Interviewer: The target is a DUF2383 domain-containing protein from Kocuria, with this sequence: MSEQVETGGTAGARLQGDKLEAYMLGHYMGALSGVRLFDEAARTWAGTAYEDRFARFVREIQDDIGHLETMLDRLGATRRRIAKGLGTATGIASRLNPLSRIRERAGIAAHGELEMLQSLVVAKRSMWVTLLELAPSDPRLDAEELRALEAGAADQYDRLRAVAGETARDRFLTRG

The starting design is a 64-residue minibinder: NPYERRIDILKDLILFGEVMLQRVLDSGSRSAPAEFLIDAIRRIIRDARAYLALVKEEQRRANA

Computed backbone of the complex, before any changes:
């Protein structure tokens, strides 16, 4: 019997911190999966006019994850090893067939992927807004940092929506 | 295999979304940020399921 007894009836601030940590860790796990999807999209659109846009998305999403990791460290929420959580889905020597990539971009699944990426950004923005509501009550949360992250997520959403709209013509219409 | 990678990612996202949704619902919060978050998570789950179905269909076509 090595299980430690959890103490009930602790101060409200302590209980709030445990809930906050669990909330942020849940988003962190989702973000690790989300960056893999952004990475797949970057591979799909490599060599097109959209290549630089997706490279920027990947860098921004990785930076956002880094901010969240730093916040989790400040909260003392290091229950999981960080090395597994970095989401190193890139760097594999996978050689994709160029025709396969053209087919992927032209298919209906590519549009669904772009919509899915937008939804991930909305969820991330929601987390930043939630943390902003808590920042006045918790000095470990930096309101200025969180405002910048929230604004960045809004911009990411707008840029993703633009890609989806621009590529929809190519996907659903013939060039004539 | 790019279809299998996307399928694995989407299954993870659905699982994490369902866990997160349940945690928010169990909290009982009715605040505007909580309601917005619930809606965002529900959208992720719905979109991931729809996209998963499309990826599986594309995989079948590619293998036929």
């Amino acid at each position: 019997m090595s299980e430690q007894v959890e103490t009930g009836g602790t101060a409200g601030a302590r209980l709030q911190g445990d809930k906050l940590e669990a909330y942020m860790l849940g988003h962190y796990m989702g973000a690790l999966s989300g960056v893999r999807l952004f990475d797949e999209a970057a591979r799909t659109w490599a060599g097109t006019a959209y290549e630089d846009r997706f490279a920027r998305f990947v860098r921004e999403i990785q930076d956002d994850i880094g901010h969240l990791e730093t916040m989790l460290d400040r909260l003392g929420a290091t229950r999981r090893r960080i090395a597994k959580g970095l989401g190193t889905a890139t760097g594999i020597a996978s050689r994709l067939n160029p025709l396969s990539r053209i087919r992927e971009r032209a298919g209906i699944a590519a549009h669904g992927e772009l919509e899915m990426l937008q939804s991930l950004v909305v969820a991330k923005r929601s987390m930043w807004v939630t943390l902003l509501e808590l920042a006045p009550s918790d000095p470990r949360l930096d309101a200025e940092e969180l405002r910048a992250l929230e604004a960045g997520a809004a911009d990411q959403y707008d840029r993703l929506r633009a890609v989806a709209g621009e590529t929809a013509r190519d996907r659903f219409l013939t060039r004539g | 295999n790019p279809y299998e990678r996307r399928i694995d990612i989407l299954k993870d996202l659905i699982l994490f979304g369902e866990v997160m949704l349940q945690r928010v619902l169990d909290s009982g919060s009715r605040s505007a940020p909580a309601e917005f978050l619930i809606d965002a998570i529900r959208r992720i789950i719905r979109d991931a399921r729809a996209y998963l179905a499309l990826v599986k269909e594309e995989q079948r076509r590619a293998n036929a």

How does it sit on the target?

Designer: It has two helices, but the prediction cannot place them on the target with any certainty. All the structures and binding effects we discuss are computed, not measured. Each round is compared with the baseline, the best design so far.

Interviewer: What happens with Asp47Leu, in the binder's second helix?

Designer: Predicted affinity stays about the same. A negative charge gives way to a hydrophobic side chain of similar size, but the binder's placement remains uncertain, and Asp47 stays.

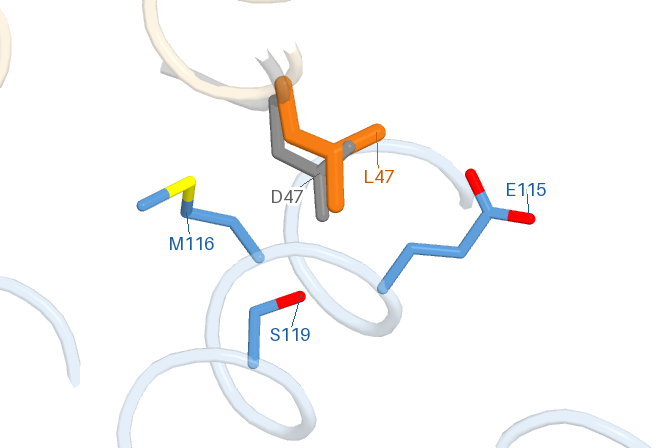
Asp47Leu, with the old side chain in gray, the new one in orange, and target Glu115, Met116 and Ser119 in blue. Each close-up shows one of several predicted models, with close polar atoms joined by dashes; the text counts only contacts that most of the models share.

Interviewer: And Arg6Glu, in the first helix?

Designer: Predicted affinity decreases. The substitution shortens the side chain and reverses its charge. The positive charge may be useful, though neither version has a reliable pose to show a partner for it.

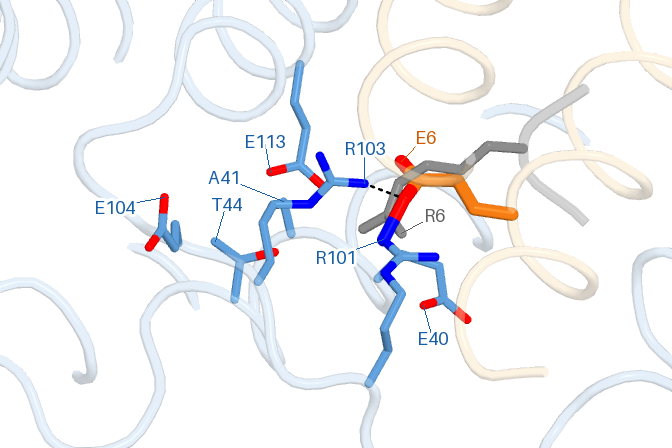
Arg6Glu, shown with target residues including Glu40, Glu104 and Glu113.

Interviewer: What about Arg6His?

Designer: It is also predicted to bind worse. Histidine can form hydrogen bonds, but it is shorter than arginine and mostly neutral. With the pose unresolved, I can only infer that avoiding a negative charge is not enough. The baseline keeps its arginine.

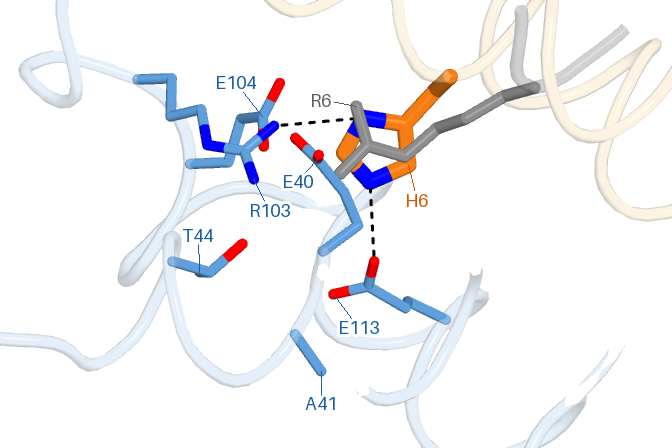
Arg6His, with target Glu40, Thr44 and Glu113 among the residues drawn.

Interviewer: How does Phe16Tyr fare, further along that helix?

Designer: It is predicted to bind about as well as the baseline. Tyrosine adds a hydroxyl to the aromatic ring and rests against target Met29, whose flexible, sulfur-containing side chain suits a ring. The phenylalanine has no dependable contacts for comparison, but without a predicted gain it stays.

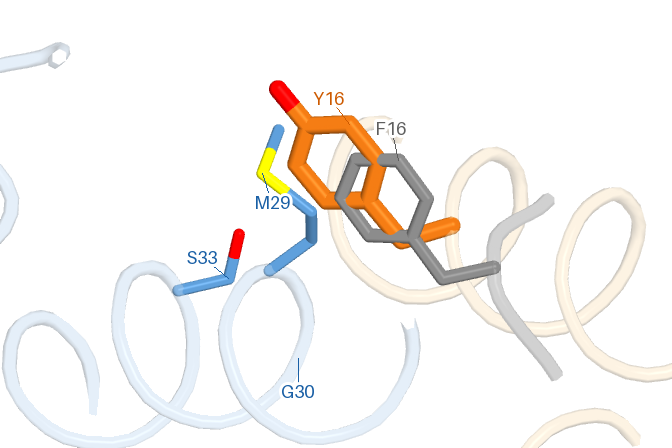
Phe16Tyr beside target Met29, Gly30 and Ser33.

Interviewer: What does Leu13Tyr do, one turn earlier?

Designer: Predicted affinity decreases, so Leu13 is retained. A larger, rigid ring with a polar tip may fit less easily than leucine, but there are no trustworthy contacts to confirm that.

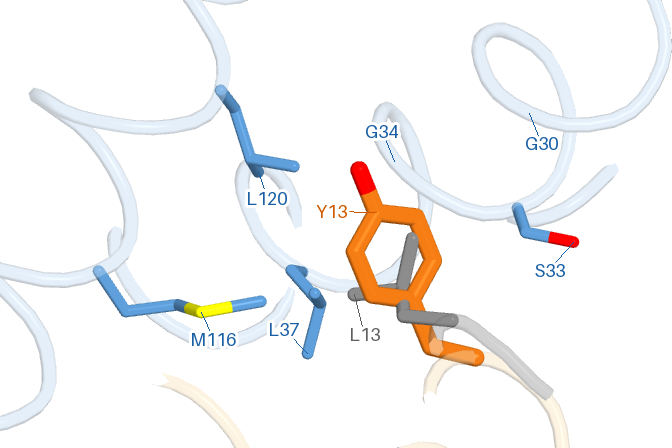
Leu13Tyr, with target residues including Gly30, Ser33 and Leu120.

Interviewer: Suppose Arg6Asp and Met20Trp come together, both in the first helix?

Designer: The pair is predicted to bind worse, and is dropped. One reverses a charge, and the other replaces a flexible chain with a bulky double ring. The result agrees with the earlier losses of Arg6, but the placement is uncertain and the two effects cannot be separated.

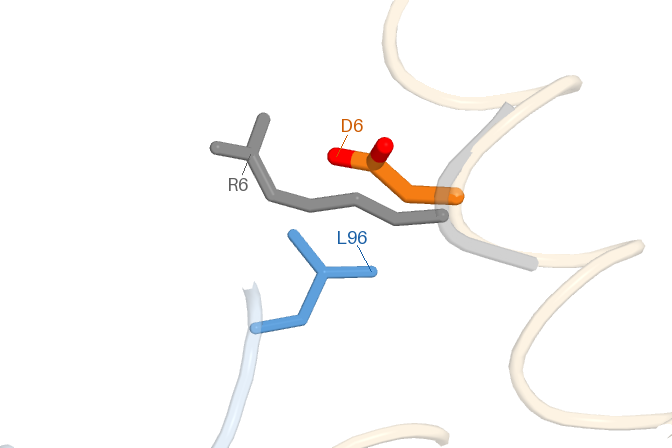
Arg6Asp with target Leu96, the old binder overlaid on the new pose.

Interviewer: And Ile9Glu, in the same helix?

Designer: Predicted affinity decreases. Glutamate puts a charge where a hydrophobic side chain was, which would be costly if binding buries it. Without a settled pose, that remains a possibility only.

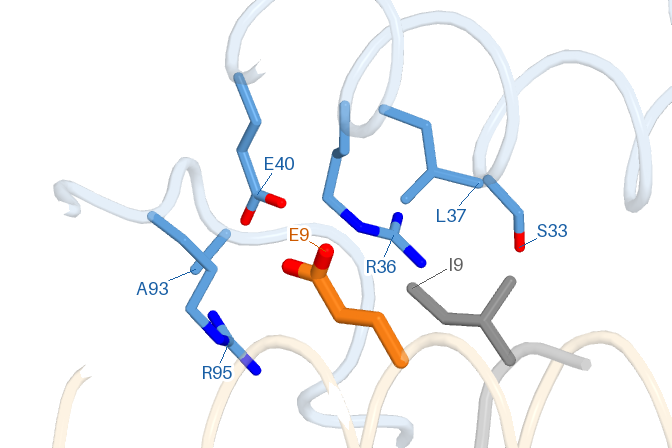
Ile9Glu, with target Ser33, Arg36, Leu37 and Glu40 among those shown.

Interviewer: What happens with Arg5Asn, near the start of the first helix?

Designer: Predicted affinity is essentially unchanged. The arginine has no reliable placement, while the shorter, neutral asparagine hydrogen-bonds to target Glu40. An amide suits that carboxylate, but brings no overall gain, so Arg5 remains.

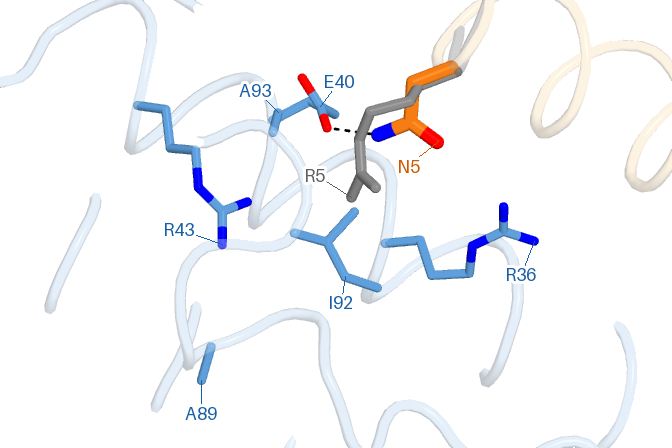
Arg5Asn, with target residues including Arg36, Glu40 and Arg43.

Interviewer: What about Ile9Leu?

Designer: That is predicted to bind worse, and Ile9 stays. Leucine has the same size and is similarly hydrophobic, but branches one carbon further out. Taken with the glutamate result, this suggests that shape matters here and hydrophobicity alone is not enough, although no reliable contacts establish why.

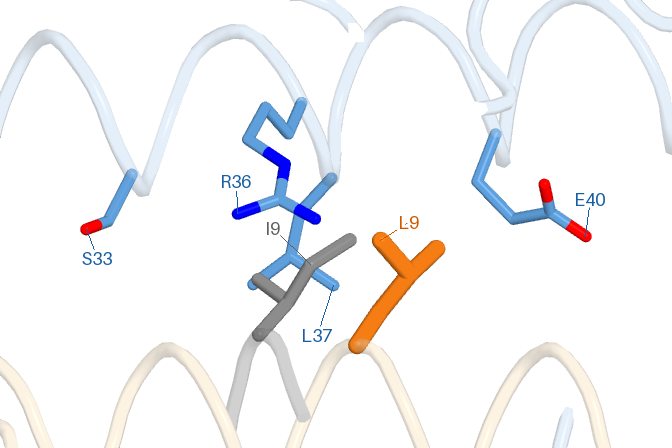
Ile9Leu beside target Ser33, Arg36, Leu37 and Glu40.

Interviewer: What does Arg6Trp do?

Designer: Predicted affinity decreases, again without a clear pose. Tryptophan is large but uncharged, so bulk apparently cannot stand in for arginine, which remains in the baseline.

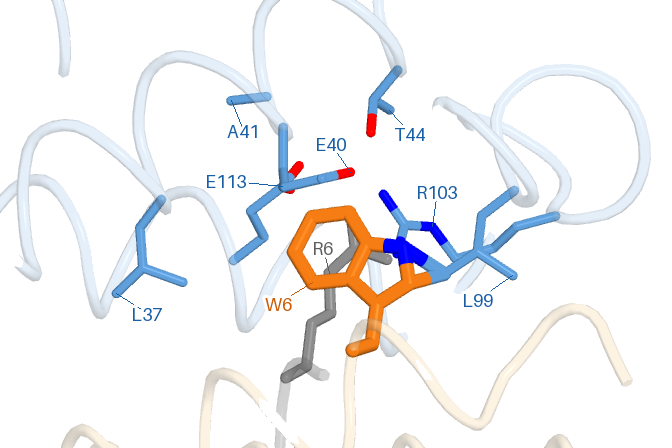
Arg6Trp, with target residues including Leu37, Glu40 and Glu113.

Interviewer: What about Ile38Lys, in the second helix?

Designer: Predicted affinity holds about level, and the substitution is not kept. Tolerating a new charge would fit a position facing solvent, but the binder's orientation is uncertain.

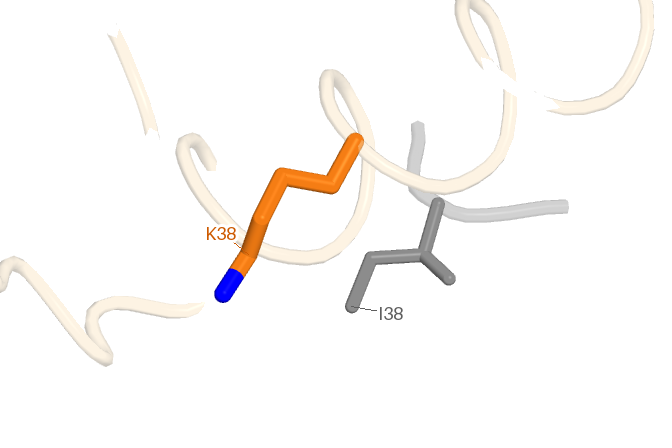
Ile38Lys, with no target residue near enough to draw.

Interviewer: And Ala48Val, in that helix?

Designer: It is predicted to bind about the same. Two extra methyl groups do not settle the pose, and the alanine stays.

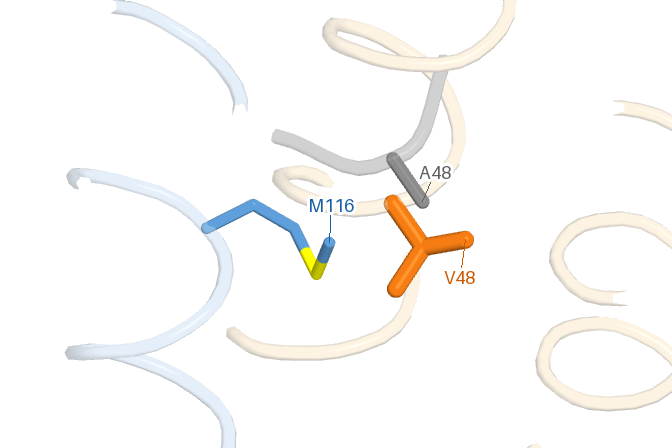
Ala48Val beside target Met116.

Interviewer: How about Ala40Trp, two turns earlier?

Designer: Predicted affinity hardly moves, despite the much larger side chain. Neither version is reliably placed, so this is weak evidence that an interface has room for it.

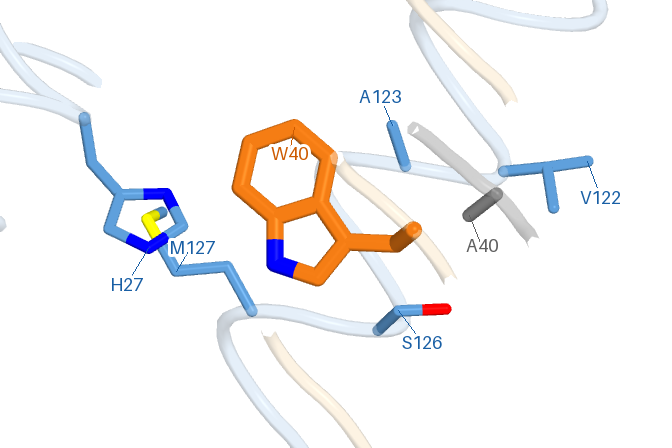
Ala40Trp, with target residues including Val122, Ala123 and Ser126.

Interviewer: Back in the first helix, what does Met20Ser do?

Designer: Predicted affinity is again about the same. A long hydrophobic chain becomes small and polar, with no dependable contacts either way. The starting design is still the baseline.

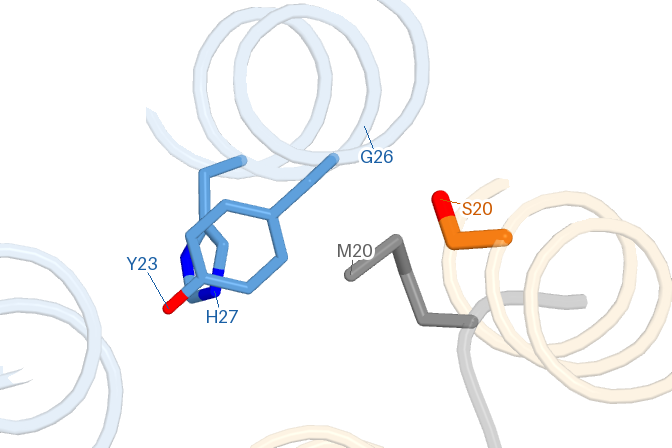
Met20Ser beside target Tyr23, Gly26 and His27.

Interviewer: And Ile44Val, in the second helix?

Designer: Predicted affinity increases greatly, and this becomes the baseline. The binder now takes a defined position, with Val44 against target Ser119 and Leu120. Valine keeps isoleucine's branching but is one carbon smaller. A plausible reading is that the extra carbon prevents the helix from seating closely.

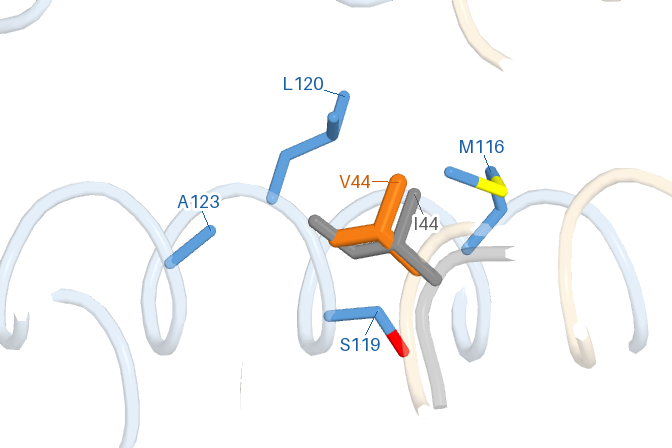
Ile44Val with target Met116, Ser119, Leu120 and Ala123.

Interviewer: What happens with Arg5Lys and Ala40Trp together, one in each helix?

Designer: The design is predicted to bind far worse, and neither is kept. In the baseline, binder Arg5 forms a salt bridge with target Glu40 and touches target Leu96, while binder Ala40 nestles against target Val122 and Ala123. Afterwards, the defined pose is lost. Tryptophan may crowd that close fit, a cost that could go unseen in the unsettled starting design, but the lysine may also contribute.

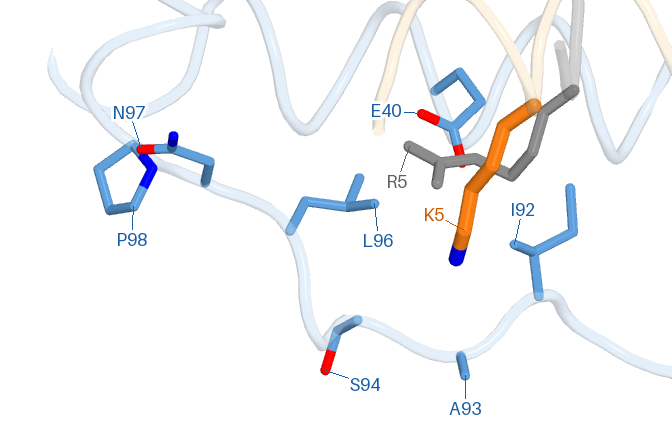
Arg5Lys, with target residues including Glu40 and Leu96.

Interviewer: What about Arg23Met, in the first helix?

Designer: Predicted affinity increases, and Met23 joins the baseline. The arginine hydrogen-bonds to the backbone of target Ala22, whereas methionine lies against both Ala22 and Tyr23 of the target. That methyl group and aromatic ring probably suit a nonpolar partner. Binder Leu37 also gains contact with target Thr130.

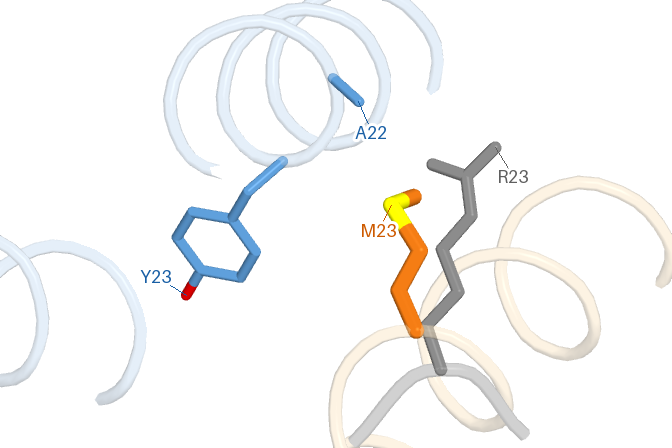
Arg23Met beside target Ala22 and Tyr23.

Interviewer: How does Arg6Lys fare?

Designer: It is predicted to bind worse, so Arg6 stays. Arginine forms salt bridges with target Glu40, Glu104 and Glu113, and hydrogen bonds to target Thr44 and the Glu40 backbone. Lysine still touches Glu40 and pairs with Glu104 and Glu113, but loses the Glu40 salt bridge and those hydrogen bonds. A new contact between binder Asp47 and target Met116 does not compensate. Arginine's broad guanidinium group seems to offer more than charge alone.

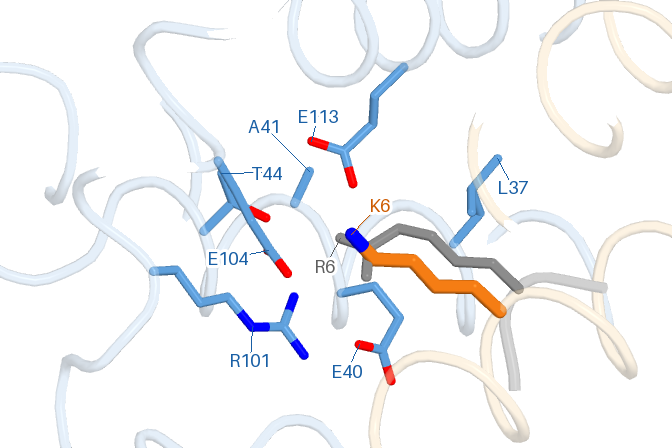
Arg6Lys, with target residues including Glu40, Thr44, Glu104 and Glu113.

Interviewer: And Leu37Gly with Glu58Ala, both in the second helix?

Designer: Predicted affinity increases greatly, and both are kept. Binder Leu37 contacts target Tyr23, Ser126, Met127 and Thr130, while glycine only grazes Ser126. Binder Glu58 rests on target Ala109, while alanine makes no lasting contact. Elsewhere, binder Val24 now meets target Tyr23, and binder Phe36 meets target Val122 and Arg125. Removing bulk may let other side chains settle onto the target, but neither substitution can be credited alone.

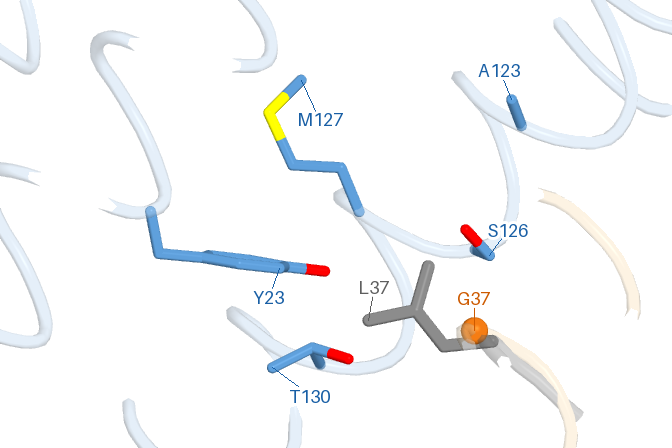
Leu37Gly, with target residues including Tyr23, Ser126 and Thr130.

Interviewer: Which design is best overall?

Designer: The one carrying Arg23Met, Leu37Gly, Ile44Val and Glu58Ala. It has a confidently modelled interface and is predicted to bind far better than the start. Its sequence is: NPYERRIDILKDLILFGEVMLQMVLDSGSRSAPAEFGIDAIRRVIRDARAYLALVKEAQRRANA

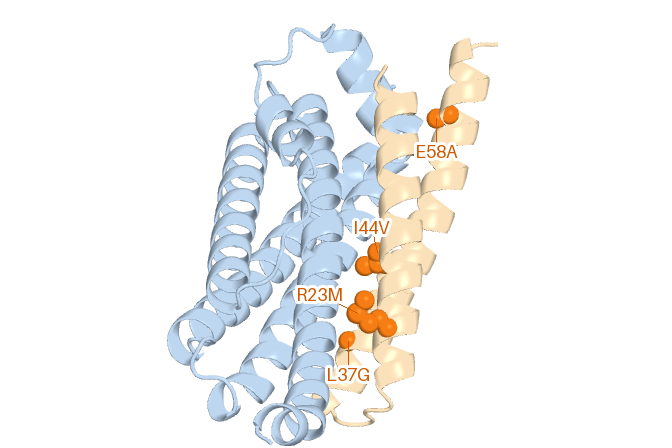
The final complex, with the target in pale blue, the binder in pale orange, and side chains that differ from the start as orange spheres.

Interviewer: So what does this target want from a binder?

Designer: The predictions favor arginine at binder position 6, reaching target Glu40, Glu113 and Thr44, with binder Arg5 also pairing with Glu40. The first helix continues with a hydrophobic stripe: Ile9 on target Leu37, Leu10 on target Met116, Leu13 on target Gly30 and Leu120, Phe16 on target Met29, and Met20, Met23 and Val24 around target Tyr23.

On the second helix, they favor compact side chains against the target helix spanning Met116 to Ser126. Binder Val44 is the clearest case, while support for Ala40 and Gly37 comes from paired substitutions. Around these, binder Phe36 lies along the target from Val122 to Val129, binder Arg43 and Asp47 hydrogen-bond to target Ser119, and binder Tyr51 hydrogen-bonds to target Glu113.

The predictions argue against replacing binder Arg6, even with lysine, against glutamate or leucine at position 9 and tyrosine at 13, and against extra bulk where the middle of the second helix meets the target.